The target was an SCP2 domain-containing protein from Heyndrickxia: MKQTIQFFLNSLARKKQLRMLLPAVPVTVLFRDGDECCLVAFSKERCVQLETGNADFELEMALRQFEQLLSRRARLGTFLKMGELRYRGTYRHFLLLESLFWLSGTPQPAPKSKAKSA

The starting nanobody, numbered sequentially along its chain, was: EVQLLESGGGEVQPGGSLRLSCAASGFTSSIDRMSWYRQAPGKQREWVSTIYKDGVIFYAESVKGRFTISRDNAKNTLYLQMSSLRAEDTAVYYCAARVRDPYTGGYRNYWGQGTLVTVKP

Predicted starting complex, target first:
């Protein structure tokens, strides 16, 4: 989870034009897949992971779905319509995240082969 | 009982410095974040800076590079060091704390009564 979200944050930082979508007052978001989670503060100043704290908005879905968003193979709103995610918080925050995931993503081939034994 | 008490406000010349303090009492160790806000006469309350429990800090663009937020966890005190003060910094400055309510799962926001900062023209 934390590595996937860090990749997302790095992609946002590379696209400076997306800064205008970010809130001036920091908004905290918890990204969760069961017991795996990552807490992030989003702001115009910067987006950073927090070690501890509470979230203004929570987004729960499978880790593979976060990876699909980052490669533009899926849209966050589609997962909502299909009942494959849950969120807690305002719909405005949901739409913010949908925009950030879509606009920060780059159409890319699937991640390189996972030839490890697991 | 939870209380936030600001101090350190006063009059200062442009370019001057002030240090605000906010003493927090009655809190448990579960303060999620602390913030400074300000309200100039006839204007809406404006966010200034936030410090999170893990020490991550954010500033409003208008004060970045001039103001420094800090927190002394041992004294449960929030500080705002203000430098290079300008007339537009004139406002009542408020301390705010967000705490998790373990029984409801929600958050409670607590506000101080404010301390006046006046930067003379």
């Amino acid at each position: 989870m934390k590595q996937t979200i860090q990749f997302f944050l790095n992609s946002l930082a590379r696209k400076k034009q997306l800064r205008m979508l970010l809130p001036a007052v920091p908004v905290t978001v918890l990204f969760r897949d069961g017991d795996e989670c990552c807490l992030v503060a989003f702001s115009k100043e910067r987006c950073v992971q927090l070690e501890t704290g509470n979230a203004d908005f929570e987004l729960e879905m499978a880790l593979r779905q976060f990876e699909q968003l980052l490669s533009r193979r899926a849209r966050l709103g589609t997962f909502l319509k299909m009942g494959e995610l849950r969120y807690r918080g305002t719909y405005r925050h949901f739409l913010l995240l949908e925009s950030l995931f879509w606009l920060s993503g780059t159409p890319q081939p699937a991640p390189k082969s996972k030839a490890k034994s697991a | 009982e939870v209380q936030l008490l600001e101090s350190g406000g006063g009059e200062v010349q442009p370019g001057g410095s002030l240090r605000l303090s906010c003493a927090a009492s009655g809190f448990t160790s579960s303060i999620d974040r602390m913030s400074w806000y300000r309200q100039a006469p006839g204007k809406q309350r404006e966010w200034v800076s936030t410090i999170y429990k893990d020490g991550v800090i954010f500033y409003a663009e208008s004060v970045k590079g001039r103001f420094t937020i800090s927190r002394d966890n041992a004294k449960n005190t929030l500080y705002l060091q203000m430098s290079s003060l300008r007339a537009e910094d004139t406002a009542v400055y408020y301390c705010a704390a967000r705490v998790r309510d373990p029984y409801t799962g929600g958050y409670r926001n607590y506000w101080g009564q404010g301390t006046l900062v006046t930067v003379k023209p």

All structures and outcomes here were computed, and none was confirmed by experiment.

The first design made the change D32Q in CDR1, where the aspartate hydrogen-bonded to the backbone of target N54. The variant was predicted to engage the target less strongly than the starting nanobody, which remained the template. Glutamine bonded to the backbone of target G53 instead, and binder R98 and R100 lost contacts with target N54. The extra length probably disturbed the fit against this loop.

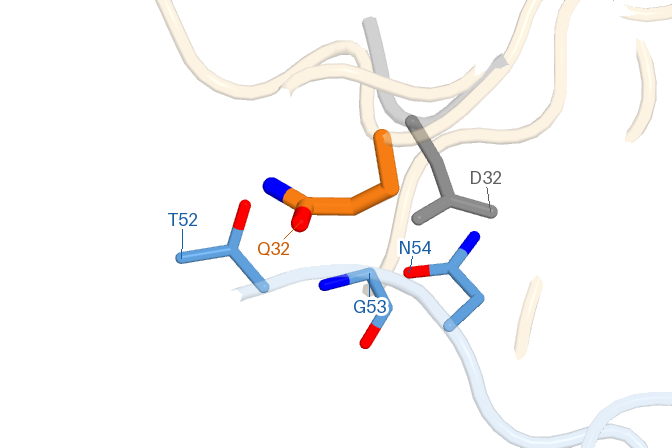
D32Q beside target T52, G53 and N54, with the old side chain gray, the new one orange and target residues blue. The close-ups each come from a single predicted structure, whose polar contacts are dashed; the discussion ignores those that don't recur across predictions.

Next came F58Q in CDR2 with R108P in CDR3. Binder F58 lay against target P26, A41, S43, E45 and R46, while R108 had no steady partner. The pair was expected to weaken the complex greatly. No reliable pose emerged, perhaps because glutamine could not cover the same surface as the ring.

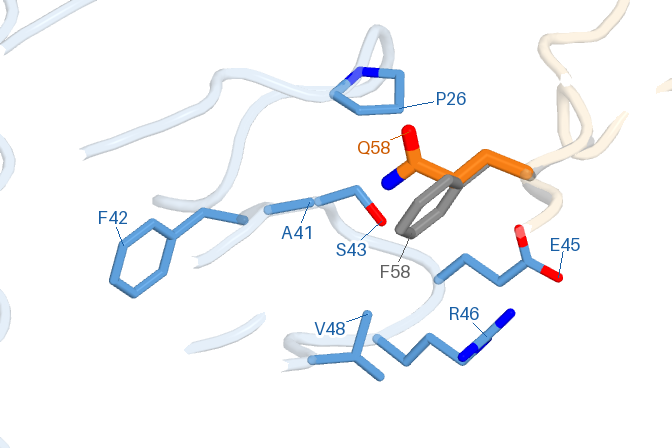
F58Q overlaid on the template pose, near target P26, A41 and S43.

D32N removed the charge from the side chain bonded to target N54 while keeping its size. Introducing it lowered the predicted affinity sharply. The binder could not be placed with confidence, but such sensitivity to an amide suggested that the carboxylate itself mattered.

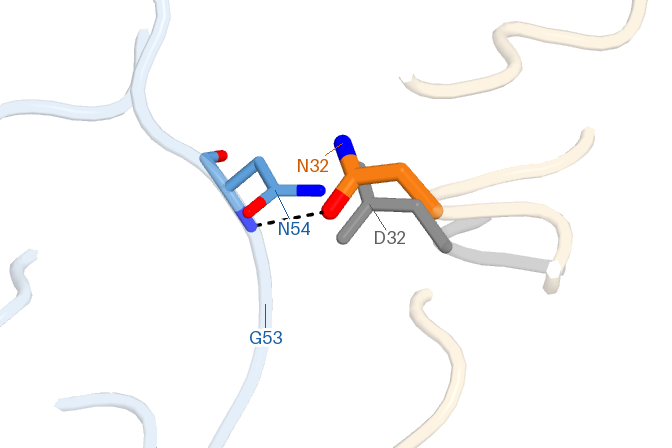
D32N beside target G53 and N54.

K53E reversed the charge of a CDR2 residue that only grazed target T52. It made modelled binding little different, and the template was kept. Glutamate brushed the same threonine, so charge seemed unimportant there.

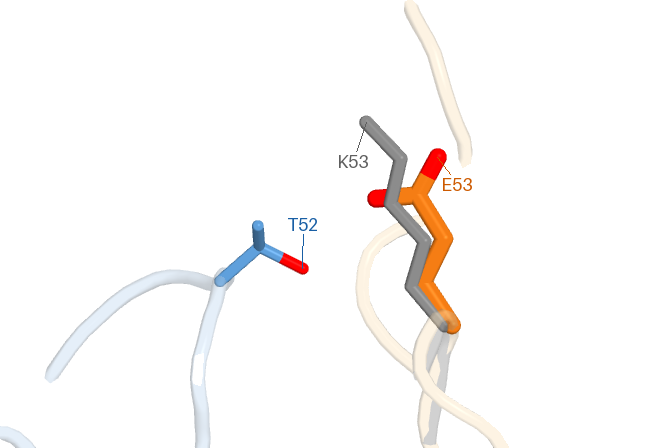
K53E beside target T52.

V56Y enlarged a CDR2 valine that rested on target L50. This variant was predicted to engage the target less strongly than the template did. Its pose was uncertain; tyrosine may have been too bulky for the space.

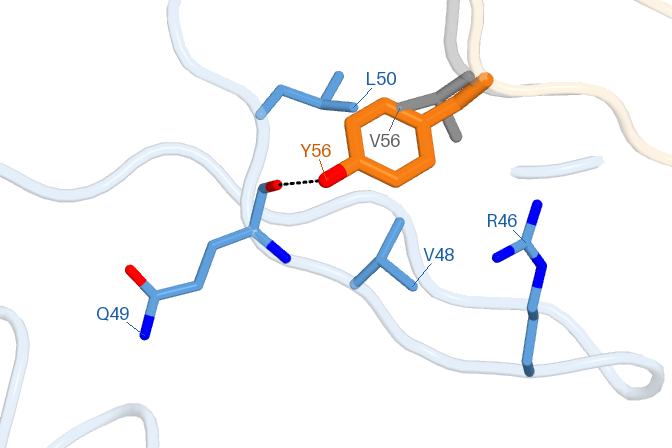
V56Y near target V48, Q49 and L50.

D32G and F58H altered both the hydrogen-bond partner of target N54 and the ring against target P26 and A41. Together they were expected to weaken the complex severely, and no dependable structure resulted. Losing the carboxylate or taking on a smaller, more polar ring could each have contributed.

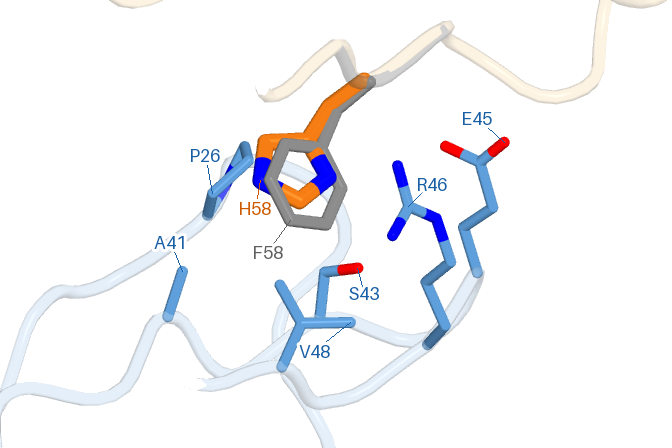
F58H overlaid on the template pose, near target P26, A41 and R46.

Y52S and F58L replaced two CDR2 aromatics that shared target P26, with the tyrosine also touching target T28 and L50. Introducing them cut the computed affinity steeply. The binding mode was unresolved, plausibly because the smaller side chains left too little surface against the proline.

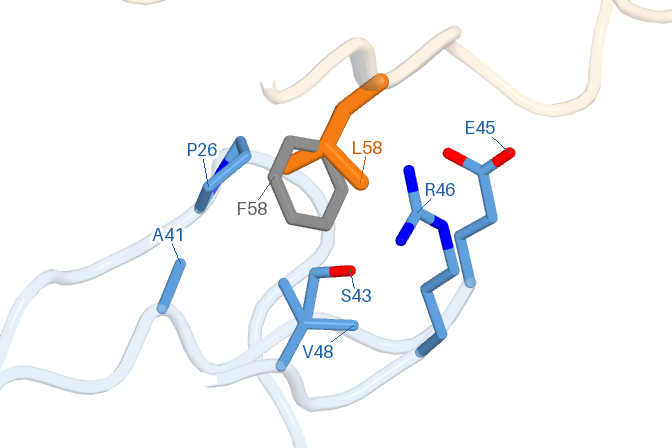
F58L overlaid on the template pose, near target P26, A41 and S43.

V56I added a carbon to the side chain on target L50, and F58Y added a hydroxyl to the ring by target A41 and S43. They made predicted binding much weaker. With no trustworthy pose, I could only suspect that at least one site lacked spare room.

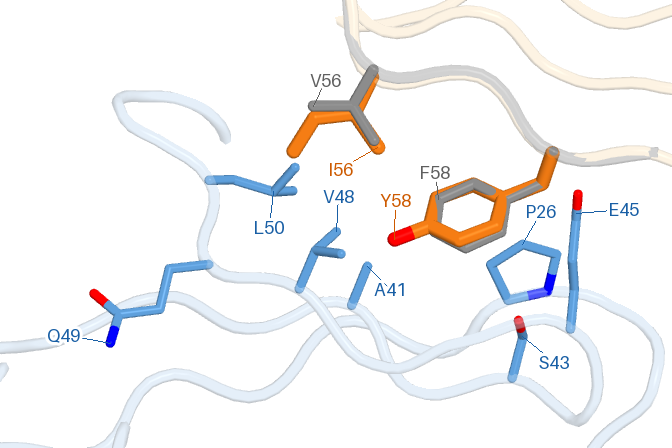
V56I and F58Y overlaid on the template pose, near target P26, A41, V48 and L50.

S29F changed a CDR1 residue with no lasting target contact, and K53P replaced the lysine that skimmed target T52. The variant engaged the target more strongly in the prediction and became the template. Binder F29 found no steady partner, and P53 only brushed target T52 and G53. However, binder R33 and Y52 gained hydrogen bonds to target T28, and D32 switched from the backbone to the side chain of target N54. Proline may have stiffened CDR2 helpfully, though neither change was tested alone.

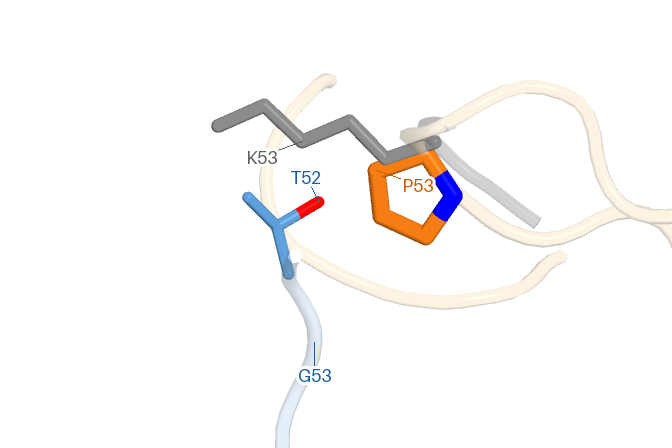
K53P beside target T52 and G53.

T28D changed the binder's own T28, a CDR1 residue without a stable target contact. It was expected to strengthen the complex and was carried forward. The aspartate had no steady contact either, but binder D32 regained its bond to the backbone of target N54, suggesting an indirect effect on loop shape.

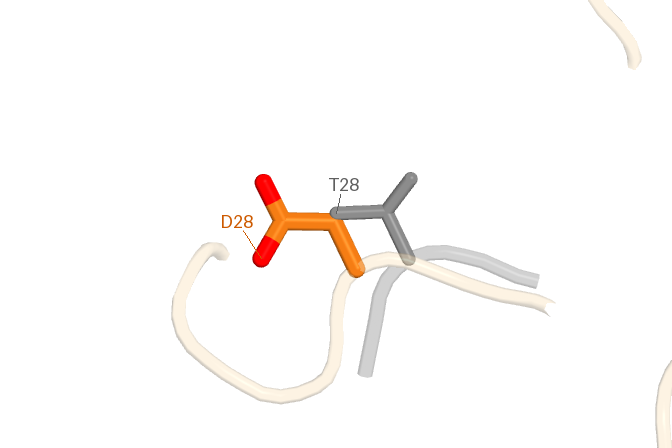
T28D in the binder, with no target residue close enough to draw.

D32H and F58Y replaced the aspartate now holding both backbone and side chain of target N54, and the ring on target P26 and A41. Introducing them lowered the predicted affinity greatly, leaving no clear pose. Histidine probably could not reproduce the carboxylate's bonds, and the hydroxyl may have added crowding.

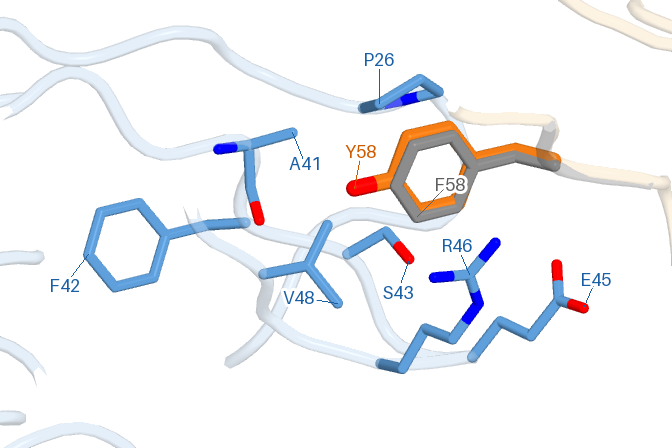
F58Y overlaid on the template pose, near target P26, A41 and S43.

Y52H came with F58K. In this template both aromatics touched target P26 and A41, and the tyrosine also met target L50 and bonded to target T28. The changes made modelled binding far weaker. No pose was convincing, and I suspected that a charge and a smaller polar ring suited this nonpolar patch poorly.

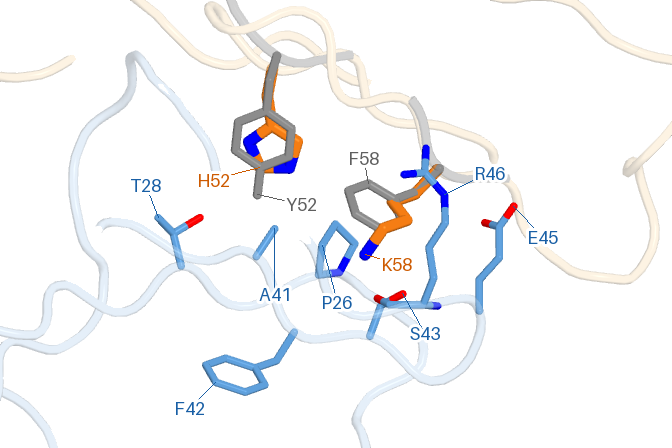
Y52H and F58K overlaid on the template pose, near target P26, T28 and A41.

F58I exchanged the ring against target P26 for a branched chain, while R98K altered the CDR3 residue salt-bridged to target D56. The variant was predicted to engage the target far less strongly, and its placement was uncertain. Preserving hydrophobicity and charge was apparently insufficient without the original shapes.

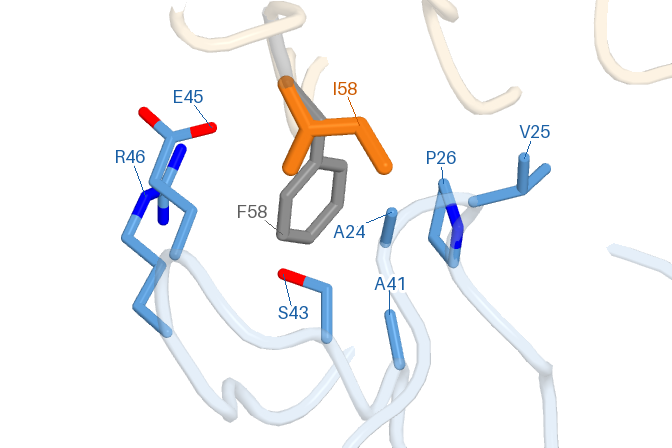
F58I overlaid on the template pose, near target P26, A41 and E45.

D32Y replaced the aspartate bonded to target N54, and T50E replaced a CDR2 threonine resting on target P26. The pair was expected to weaken the complex. Tyrosine leaned on target N54 without the hydrogen bonds, glutamate scarcely reached target P26, and binder W47 and Y52 lost some packing. Both the missing bonds and a charge beside the proline were plausible causes.

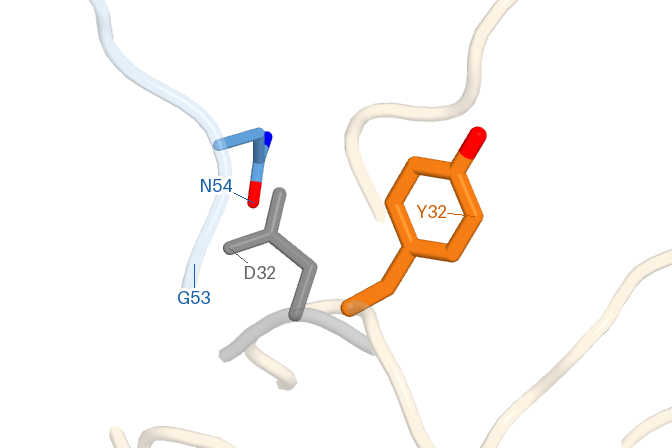
D32Y beside target G53 and N54.

D54W removed a CDR2 aspartate that bonded to the backbone of target E51, and F58Y again extended the ring by target S43. Introducing them reduced the computed affinity drastically. No reliable contacts could be read, although tryptophan could hardly have replaced a carboxylate as a hydrogen-bond acceptor.

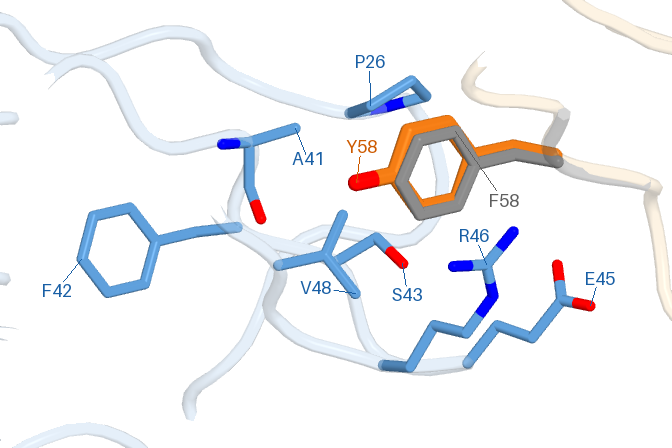
F58Y overlaid on the template pose, near target A41, S43 and R46.

I57T changed a CDR2 residue whose backbone bonded to target R46, and F58Q replaced the neighboring ring on target P26 and A41. They made predicted binding weaker. The backbone bond survived, and glutamine touched target P26 while bonding to target S43 and the R46 backbone. Binder T50 and Y52 slipped off that proline, however, so the new polar bonds apparently did not repay the lost packing.

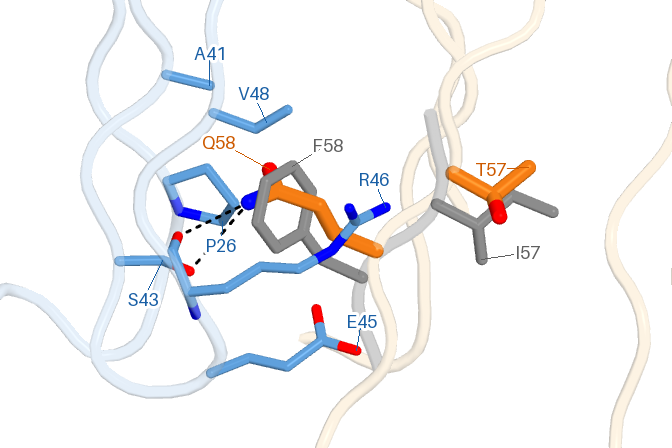
I57T and F58Q near target P26, S43 and R46.

P53D and F58N replaced the proline now resting on target T52 and the ring spanning target P26 and A41. The variant was predicted to engage the target much less strongly than the template did. Its pose was undefined, with lost aromatic packing and a looser CDR2 both possible reasons.

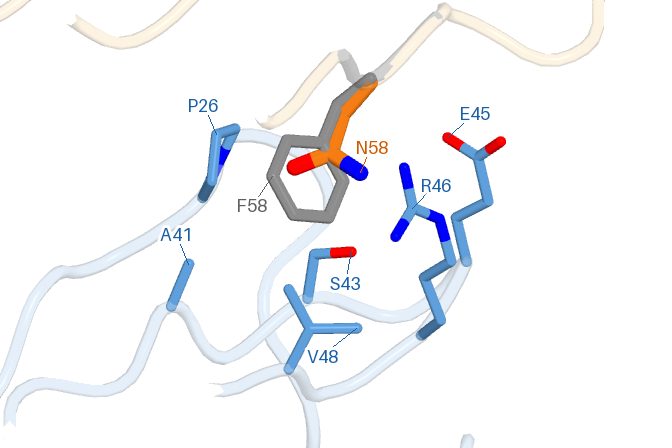
F58N overlaid on the template pose, near target P26, A41 and S43.

Y52W enlarged the aromatic bonded to target T28, while F58Q removed its companion on target P26. These changes were expected to weaken the complex greatly, and they gave no credible pose. Tryptophan lacked the bonding hydroxyl and presumably could not make up for the missing ring nearby.

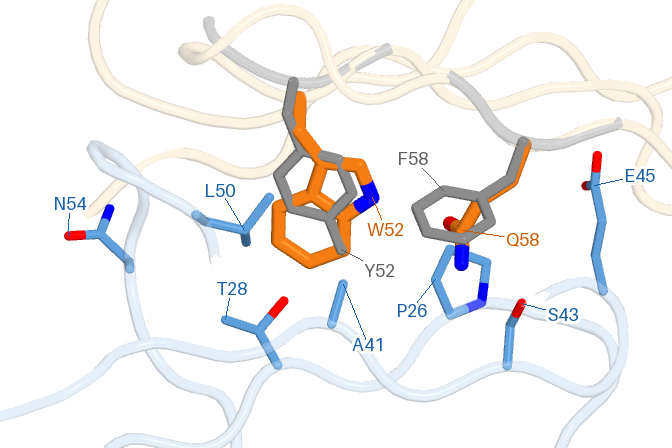
Y52W and F58Q overlaid on the template pose, near target P26, T28 and L50.

Y107N and R108P changed adjacent CDR3 residues, of which only the tyrosine had a steady contact, with target N54. Introducing them raised the predicted affinity, and both were kept. Neither new residue held on to the target, but binder Y103 now lay against target A55 and F57 and formed a main-chain hydrogen bond with A55. The pair probably reshaped CDR3 to bring that tyrosine into place.

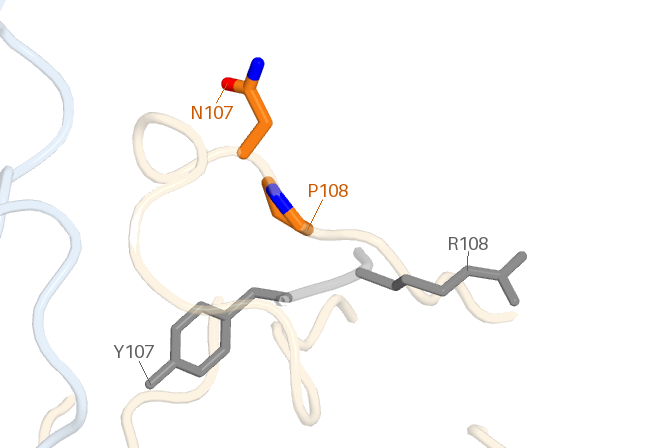
Y107N and R108P, with the earlier binder overlaid on the variant's pose and no target residue close enough to draw.

The best design therefore carried T28D, S29F, K53P, Y107N and R108P, and was predicted to bind far more strongly than the starting nanobody: EVQLLESGGGEVQPGGSLRLSCAASGFDFSIDRMSWYRQAPGKQREWVSTIYPDGVIFYAESVKGRFTISRDNAKNTLYLQMSSLRAEDTAVYYCAARVRDPYTGGNPNYWGQGTLVTVKP

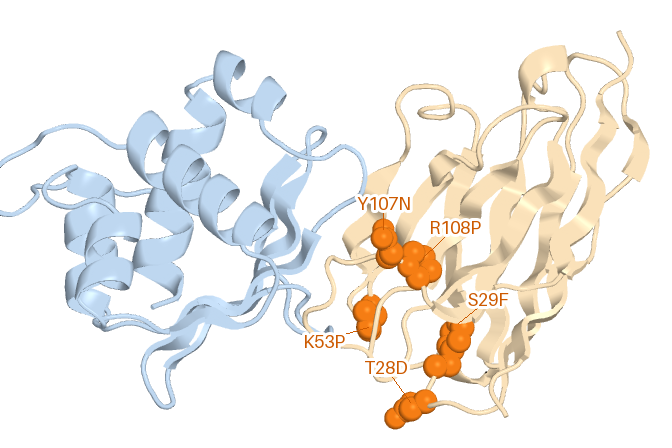
The whole final complex, with the target pale blue, the binder pale orange and side chains differing from the start as orange spheres.

Against this target, the predictions favored a nonpolar cluster of binder W47, T50, Y52 and F58 around target P26, with tyrosine at 52 also bonding to target T28 and a compact valine at 56 against target V48 and L50. Every design that replaced F58 fared worse, although each carried a second change. At position 32 they preferred aspartate for target N54, even over asparagine or glutamine. Binder R33 and R98 supplied positive charge for target D56, as K64 did for target E45. Binder D54 bonded to the backbone of target E51, and the backbones of I57 and Y59 held target R46 and E45.

The favored changes lay at loop positions with little direct contact, where they seemed to help binder D32, R33, Y52 and Y103 meet the target. The predictions argued for keeping those arrangements and avoiding extra bulk at 56, loss of the carboxylate at 32, and smaller, charged or more polar residues in the cluster around target P26.